The target was a YdhG-like domain-containing protein from Gammaproteobacteria.

Target sequence: MKPASVEDYIASKPPNAQQRLRELQSYLRATVAEAQDLLKWGKPALVDDGILFVYAAAKNHISLHPTPSVVAQLQNQLGSHEYSENTIKFPINEPIPSTLVTTIAELRVFEKNSLGIKWR

Starting nanobody, numbered sequentially along the chain: QLQLVESGGGLVQAGGSLRLSCTASGSARWMGWFRQGPGKEREFVAVIFIRNGNTYYVDSVKGRFTISRDNAKNTLYLQMNSLKSEDTAVYYCAAQNLRYSSKMYWGKGTRVTVSS

A model of the two together, with the target as the first chain:
């Protein structure tokens, strides 16, 4: 059965994924109190006059999709975290790093609101 | 409302340095610099986030420009080193206040001219 909400999505996952998804959601929301939690293409998203982030659980990691510009700007701050053009991955067996996620969210919100960069 | 007053612009030779200042009348979530060169759109230069001190720059100024802030004076600085002719622009101080749905506030700008 497909989840009808972000909460249903999280609840459909194994316990360790649930914990990581709630950590990630909490850190992102601390930056964007007015954003809505919505599903986009069946995945959790934070939306405030457009998509800010999309995130999802996989078997061994949590994926966060800010934008290619955020990933490019922060490459030297990602440490050992795997990343691609628009994706940053967090190992499912480790706590979500609050300082790094807050930095990602801060820059994404700035670029959307102040530079007009749309999510892709 | 949040008022921003820039100073420090002027004429400088290529390779030279200049320091811009911007005094703010109130508290901001971030303060930053934008610039508009002749015949160009206004573009982002640098930003500092007040709570954590994180800074971000457009690629063309990385390593040459440094944004900083004096909390006691509520003053934003842009140290511009190794200036190039393409840095010629009107430089605008910008800020967003602490409210969650705030607009951007702008200074009147200060002109920087880099002669070759």
């Amino acid at each position: 059965m497909k989840p009808a909400s972000v909460e249903d999505y999280i609840a459909s996952k194994p316990p360790n994924a649930q914990q990581r998804l709630r950590e990630l959601q909490s850190y992102l929301r601390a930056t964007v109190a007015e954003a809505q939690d919505l599903l986009k293409w069946g995945k959790p998203a934070l939306v405030d006059d457009g998509i800010l982030f999309v995130y999802a659980a996989a078997k061994n990691h949590i994926s966060l999709h800010p934008t290619p510009s955020v990933v490019a700007q922060l490459q030297n701050q990602l440490g050992s975290h795997e990343y691609s053009e628009n994706t940053i991955k967090f190992p499912i067996n480790e706590p979500i790093p609050s300082t790094l996620v807050t930095t990602i969210a801060e820059l994404r919100v700035f670029e959307k609101n102040s530079l007009g960069i749309k999510w892709r | 409302q949040l008022q921003l007053v820039e100073s420090g612009g002027g004429l400088v030779q290529a390779g030279g340095s200049l320091r811009l200042s911007c005094t703010a009348s109130g508290s901001a979530r971030w303060m930053g610099w934008f610039r508009q060169g002749p015949g160009k759109e206004r573009e982002f230069v640098a930003v500092i986030f007040i709570r954590n001190g994180n800074t971000y720059y457009v690629d063309s100024v990385k390593g040459r420009f440094t944004i900083s802030r004096d909390n006691a004076k509520n003053t934003l600085y842009l140290q511009m080193n190794s200036l190039k002719s393409e840095d010629t622009a009107v430089y605008y101080c910008a800020a967003q206040n602490l409210r969650y749905s705030s607009k951007m506030y702008w200074g009147k700008g200060t002109r920087v001219t880099v002669s070759s």

All structures and binding effects described here came from computation, not measurement.

Step 1. The F49Y variant's predicted affinity sank far below that of the starting nanobody. Binder F49 had rested against target E106 and F110, but with tyrosine no reliable binding pose emerged. The mutation added only a hydroxyl, which suggested that the site lacked room or a partner for it. The start remained the template, the best design so far.

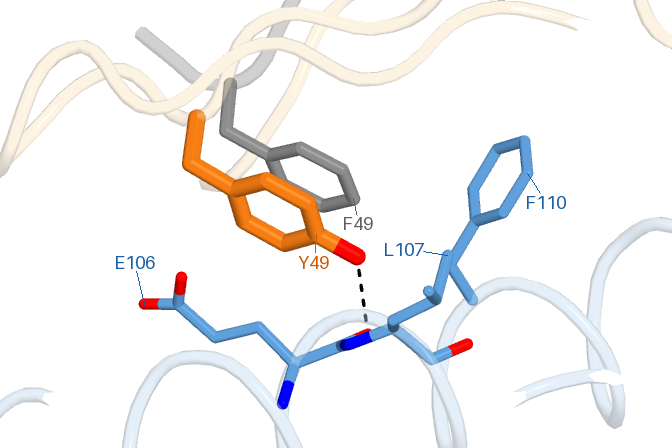
F49Y beside target E106, L107 and F110, with the old side chain gray, the new one orange and target residues blue. Here and below, any dashes link polar atoms that lie close in one sampled model; some don't hold up in repeat predictions, and the text doesn't count them.

Step 2. Here W30P and Y56L were examined, and modelled binding was greatly diminished. Binder W30 had covered target F110 and S114, and binder Y56 had met target Q73, L74 and L107. The variant could not be placed with confidence. Removing two aromatic surfaces plausibly cost too much packing, though their effects could not be separated.

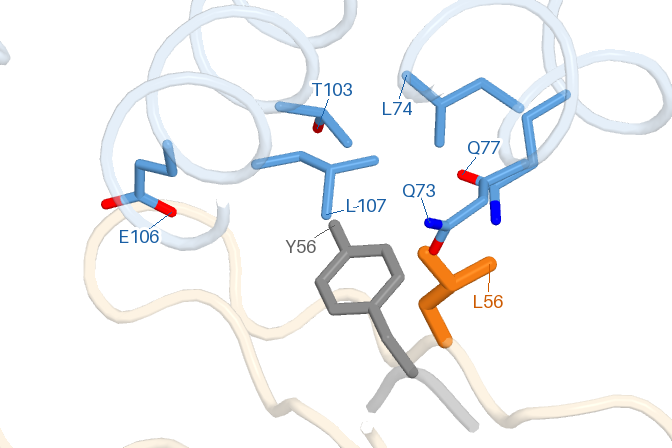
Y56L among target Q73, L74, Q77 and L107.

Step 3. W30F with L98P made the nanobody bind better in the prediction. Binder F30 kept target F110 but gave up S114, while position 98 had no stable contact before or after. The pose shifted: binder R29 gained a hydrogen bond to the target T31 backbone and contact with E106, and binder F49 reached target L107. Binder F34, N52 and M104 lost their contacts with target L115, E106 and S114, respectively. The gain may have come from this reseating, and the double mutant became the template.

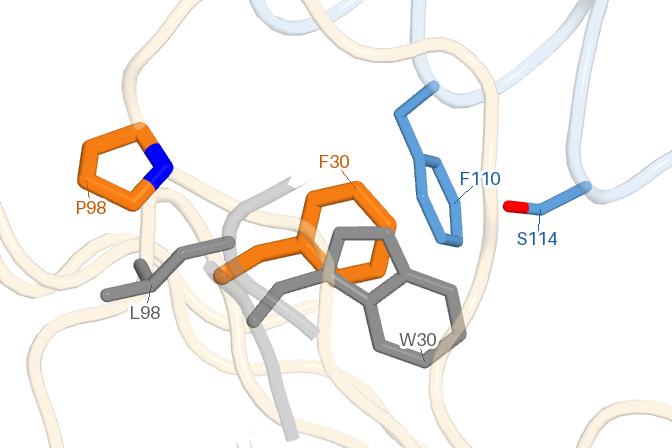
W30F and L98P, with target F110 and S114.

Step 4. Where F49Y and Y56F were made, computed affinity fell steeply. Binder F49 had sat against target E106, L107 and F110, and binder Y56 against target Q73 and L107. No dependable pose remained. F49Y alone had done similar damage, so little could be concluded about Y56F.

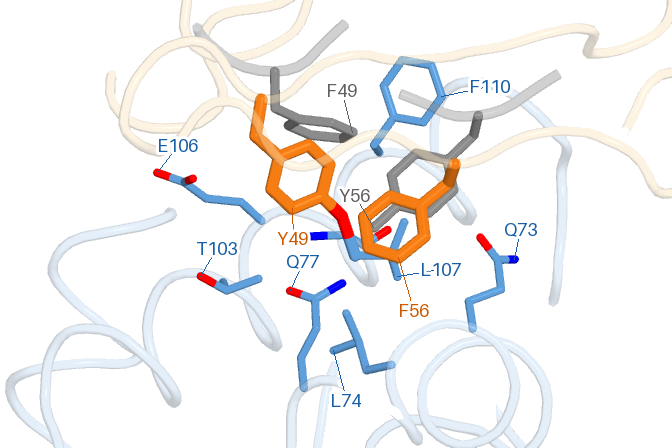
F49Y and Y56F near target Q73, E106, L107 and F110.

Step 5. Relative to the template, R29T with S101K gave a much poorer predicted binder. Binder R29 had engaged target T31 and E106, and the backbone of binder S101 had hydrogen-bonded to target E34. Neither replacement held a contact. Binder S102 also lost its backbone bond to E34, although binder M104 regained target S114. Loosening two attachment points together may have caused the drop.

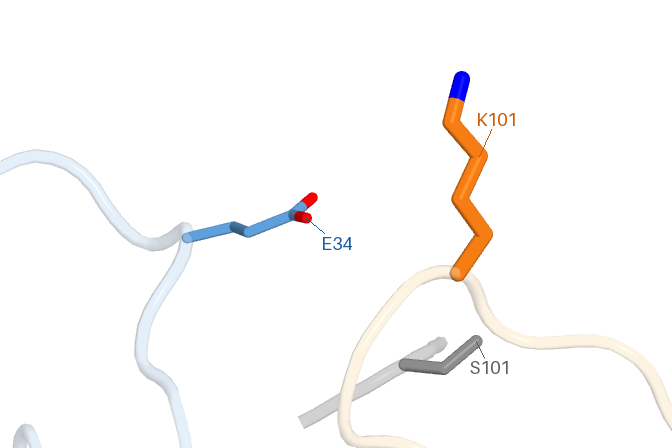
S101K beside target E34.

Step 6. With F49R and Y56L, expected affinity dropped far below the template's. Both binder rings had touched target L107, and without them the pose was uncertain. A charged, flexible arginine probably suited the nonpolar patch at target L107 and F110 poorly, but the leucine could also have contributed.

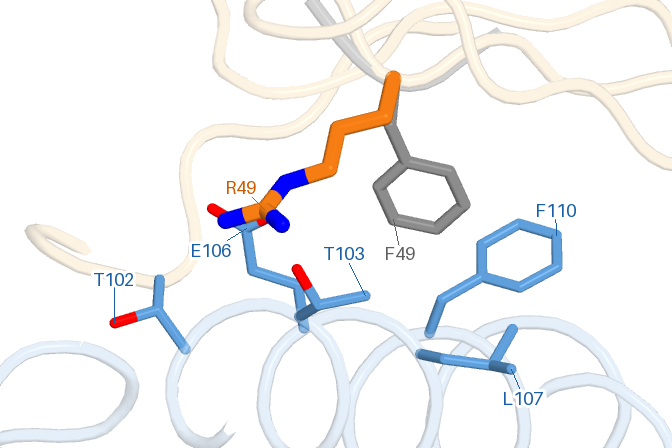
F49R laid onto the earlier design's pose, near target E106, L107 and F110.

Step 7. S101I and S102Y were examined together, and predicted binding was sharply reduced. Both binder serines had made backbone hydrogen bonds to target E34. In a shifted pose, I101 only grazed target N113, while Y102 leaned on it and bonded to target D48. Other contacts formed, but binder F49 left target L107 and binder R51 left target T102. The bulkier loop apparently forced a less favorable fit.

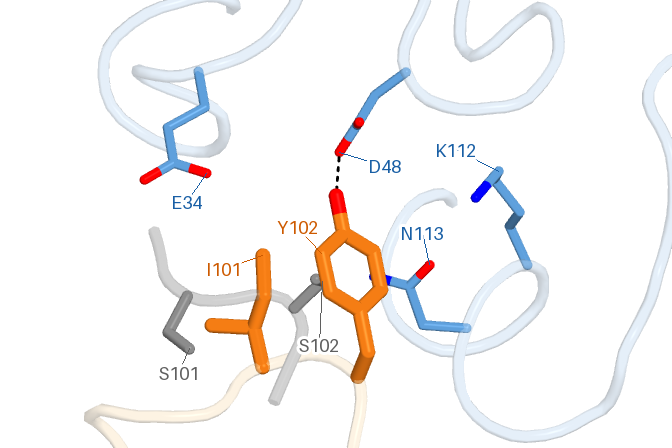
S101I and S102Y with target E34, D48 and N113.

Step 8. Y100H with M104S left modelled binding about the same, and the template was kept. Binder Y100 had lain along target A30 to A33, whereas H100 merely brushed target E34. Position 104 lost a faint contact with target S114. Binder S101 gained a hydrogen bond to E34 as binder R29 lost its bond to target T31. The tyrosine's broad contact thus seemed replaceable.

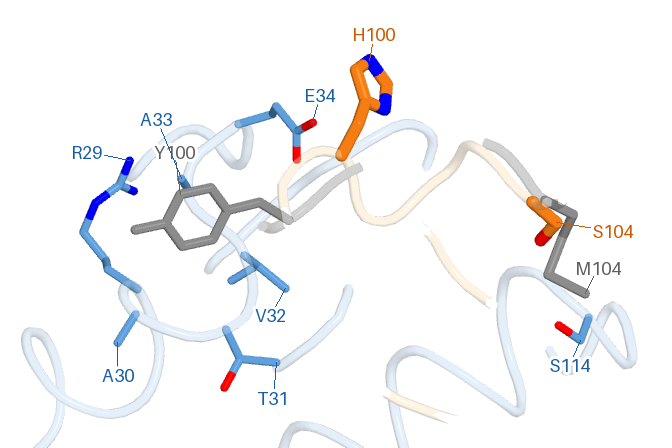
Y100H and M104S, with target A30 to E34 and S114.

Step 9. Where N52S and Y100H were made, predicted affinity was roughly preserved. Binder position 52 traded a hydrogen bond to target T103 for one to E106, and H100 found no lasting partner. The pose moved, adding contacts with target V109 and F110 while shedding some with E106, L107 and L115. These exchanges seemed to cancel, and neither mutation was carried forward.

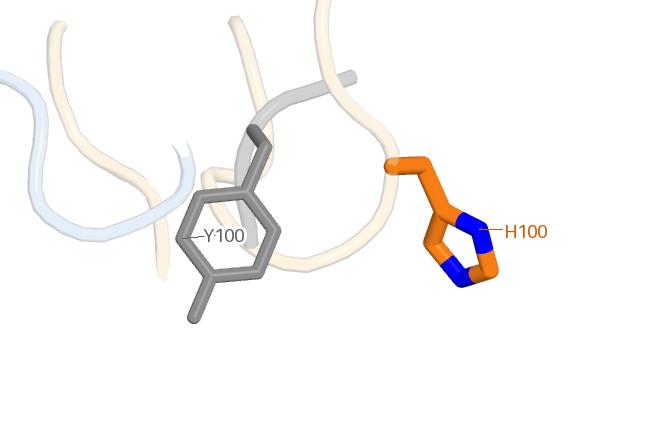
Y100H with the old binder laid onto the new pose and no target residue near enough to draw.

Step 10. Compared with the template, F49L with N52D was predicted to bind far more weakly. Binder F49 had spanned target E106, L107 and F110, and binder N52 had bonded to target T103. No trustworthy pose was found. Leucine may have underfilled the ring's site, or aspartate may have been repelled by target E106.

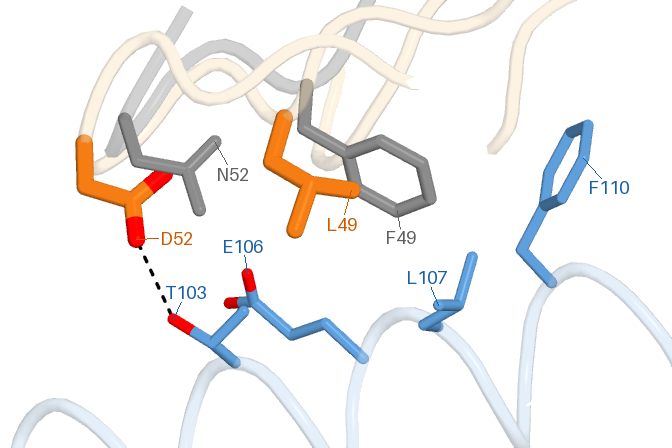
F49L and N52D near target T103, E106, L107 and F110.

Step 11. The computed affinity of the variant with R51I and Y100D sank far below the template's. Binder R51 had touched target T102, hydrogen-bonded to T103 and formed a salt bridge with E106. Isoleucine could supply neither polar interaction, and the variant had no convincing pose. Binder Y100 had already proved replaceable, which pointed toward R51I, though a new negative charge near target E34 could also have hurt.

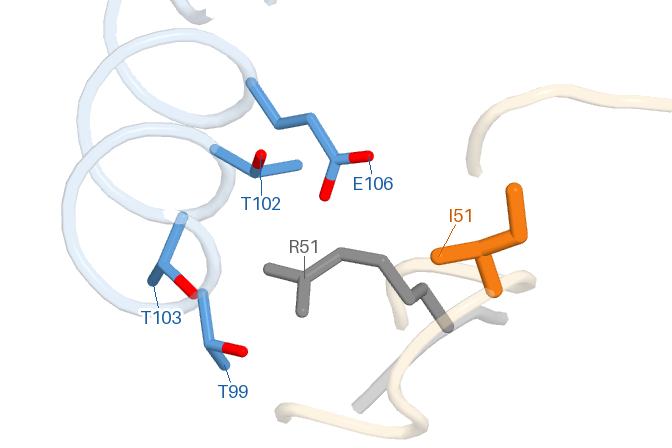
R51I beside target T99, T102, T103 and E106.

Step 12. Here R51Q and M104Q were tried, and expected binding was greatly diminished. Binder Q51 kept none of the arginine's contacts, and binder S102 lost its backbone bond to target E34. A new hydrogen bond from binder Q104 to target S114 did not compensate. Position 51 seemed to need arginine's reach and charge, beyond simple polarity.

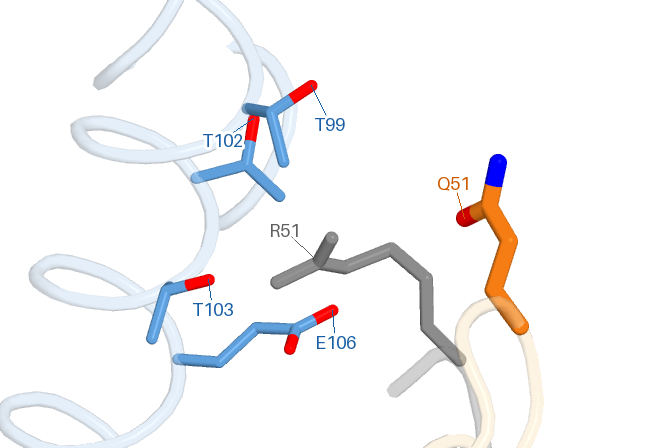
R51Q beside target T99, T102, T103 and E106.

Step 13. R29Y with S102N made the nanobody bind far worse in the model. Binder Y29 bonded to the backbone of target A30 instead of T31, while N102 gave up the backbone bond to target E34 for glancing contacts. Binder Q96 gained a bond to target N113, but binder R51 lost its bond to target T103 and its packing against E106. Disturbing that arginine may have contributed.

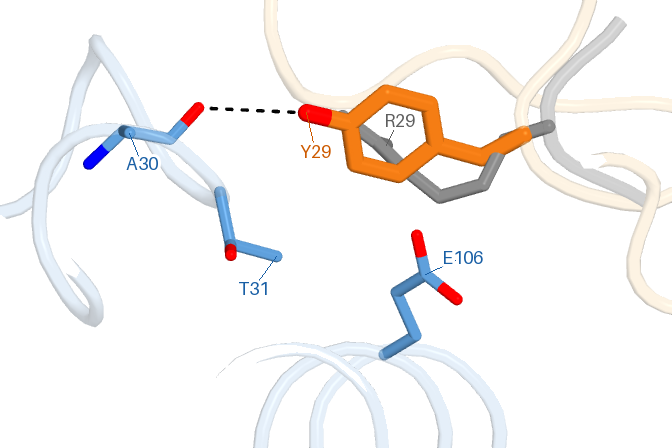
R29Y near target A30, T31 and E106.

Step 14. Where Q96S was made, predicted affinity held about level, and the template stood. Binder Q96 had only skimmed target V109 and N113, so serine had little to lose. The backbone bond from binder S102 to target E34 also disappeared, suggesting that this bond alone was dispensable.

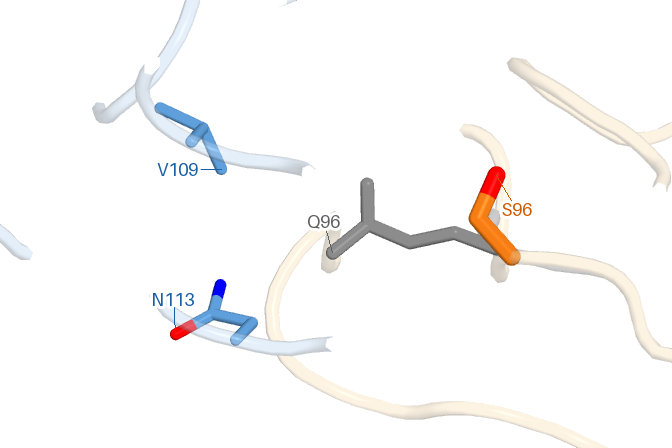
Q96S with target V109 and N113.

Step 15. Relative to the template, Y100I with S102T gave a better predicted binder. Binder I100 only brushed target A33 and E34, while T102 hydrogen-bonded to E34 in place of the earlier backbone bond. Binder P98 now paired backbones with target A33 and rested on V109, and binder R99 bonded to the target A30 backbone. Binder R29 lost its bond to target T31 and most contact with E106. The pair seemingly let the loop settle along the stretch that tyrosine had covered, and both mutations entered the template.

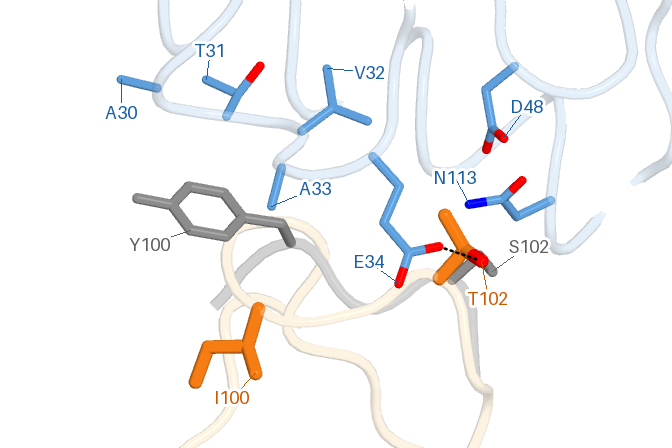
Y100I and S102T, with target A30 to E34, D48 and N113.

Step 16. With V47A and S101G, modelled affinity fell far below the new template's. Binder A47 still met target F110, and G101 lost only a marginal contact with target E34. However, the newly gained contacts of binder P98 and R99 vanished. Glycine may have made the loop too flexible, and alanine may have covered F110 less fully.

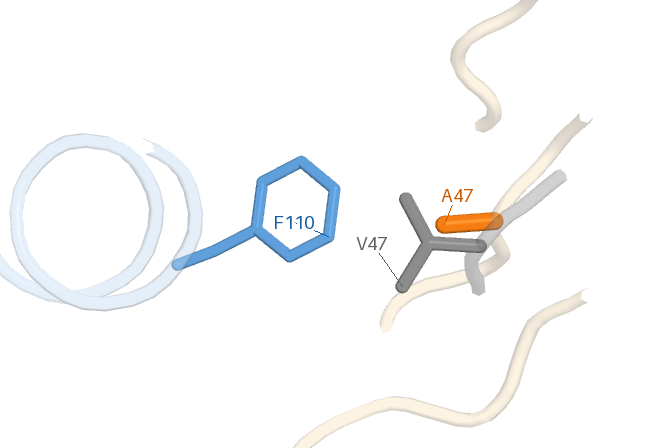
V47A beside target F110.

Step 17. R29T was examined alone, and predicted binding was enhanced. Binder R29 had by now scarcely reached target E106, whereas T29 packed against it. Binder R99 gained a salt bridge to E106, and binder Q96 and T102 added hydrogen bonds to target N113 and E34. Binder R51 lost packing against E106, and R99 a backbone bond to target T31. The shorter side chain perhaps made room for R99, and the mutation was kept. The loss in step 5 could therefore have reflected S101K or the earlier template, where R29 had more to do.

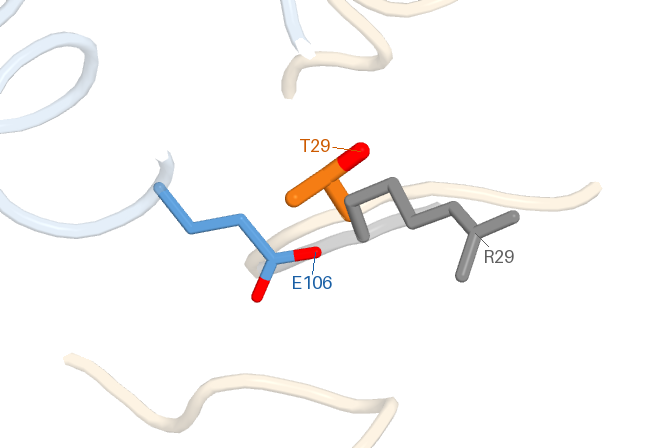
R29T beside target E106.

The best design carried R29T, W30F, L98P, Y100I and S102T. Its interface was modelled with confidence, and it was predicted to bind far better than the start.

Final sequence: QLQLVESGGGLVQAGGSLRLSCTASGSATFMGWFRQGPGKEREFVAVIFIRNGNTYYVDSVKGRFTISRDNAKNTLYLQMNSLKSEDTAVYYCAAQNPRISTKMYWGKGTRVTVSS

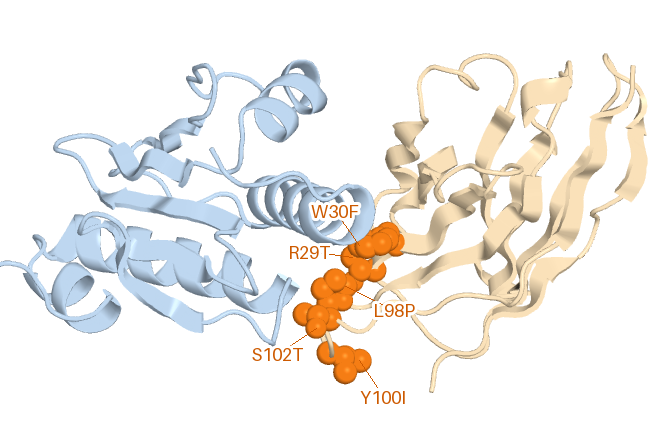
The final complex, with the target pale blue, the binder pale orange and side chains that differ from the start as orange spheres.

Overall, the predictions favored a nonpolar surface of binder F30, F44, V47 and F49 around target F110, extended by binder Y56 against target Q73 and L107. Beside it, they favored arginines at binder 51 and 99 to pair with target E106, a small threonine at binder 29, and hydrogen bonds from binder N52, N54 and Q96 to target T103, Q77 and N113. Target A30 to E34 was best matched by the binder loop carrying P98, R99, I100, S101 and T102, largely through hydrogen bonds involving backbone.

The clearest thing to avoid was replacing binder F49, even with tyrosine. Every variant that altered binder V47, R51, Y56 or S101 was also predicted to bind far worse, although each carried a second mutation. Binder position 100 was more permissive and did not need an aromatic ring.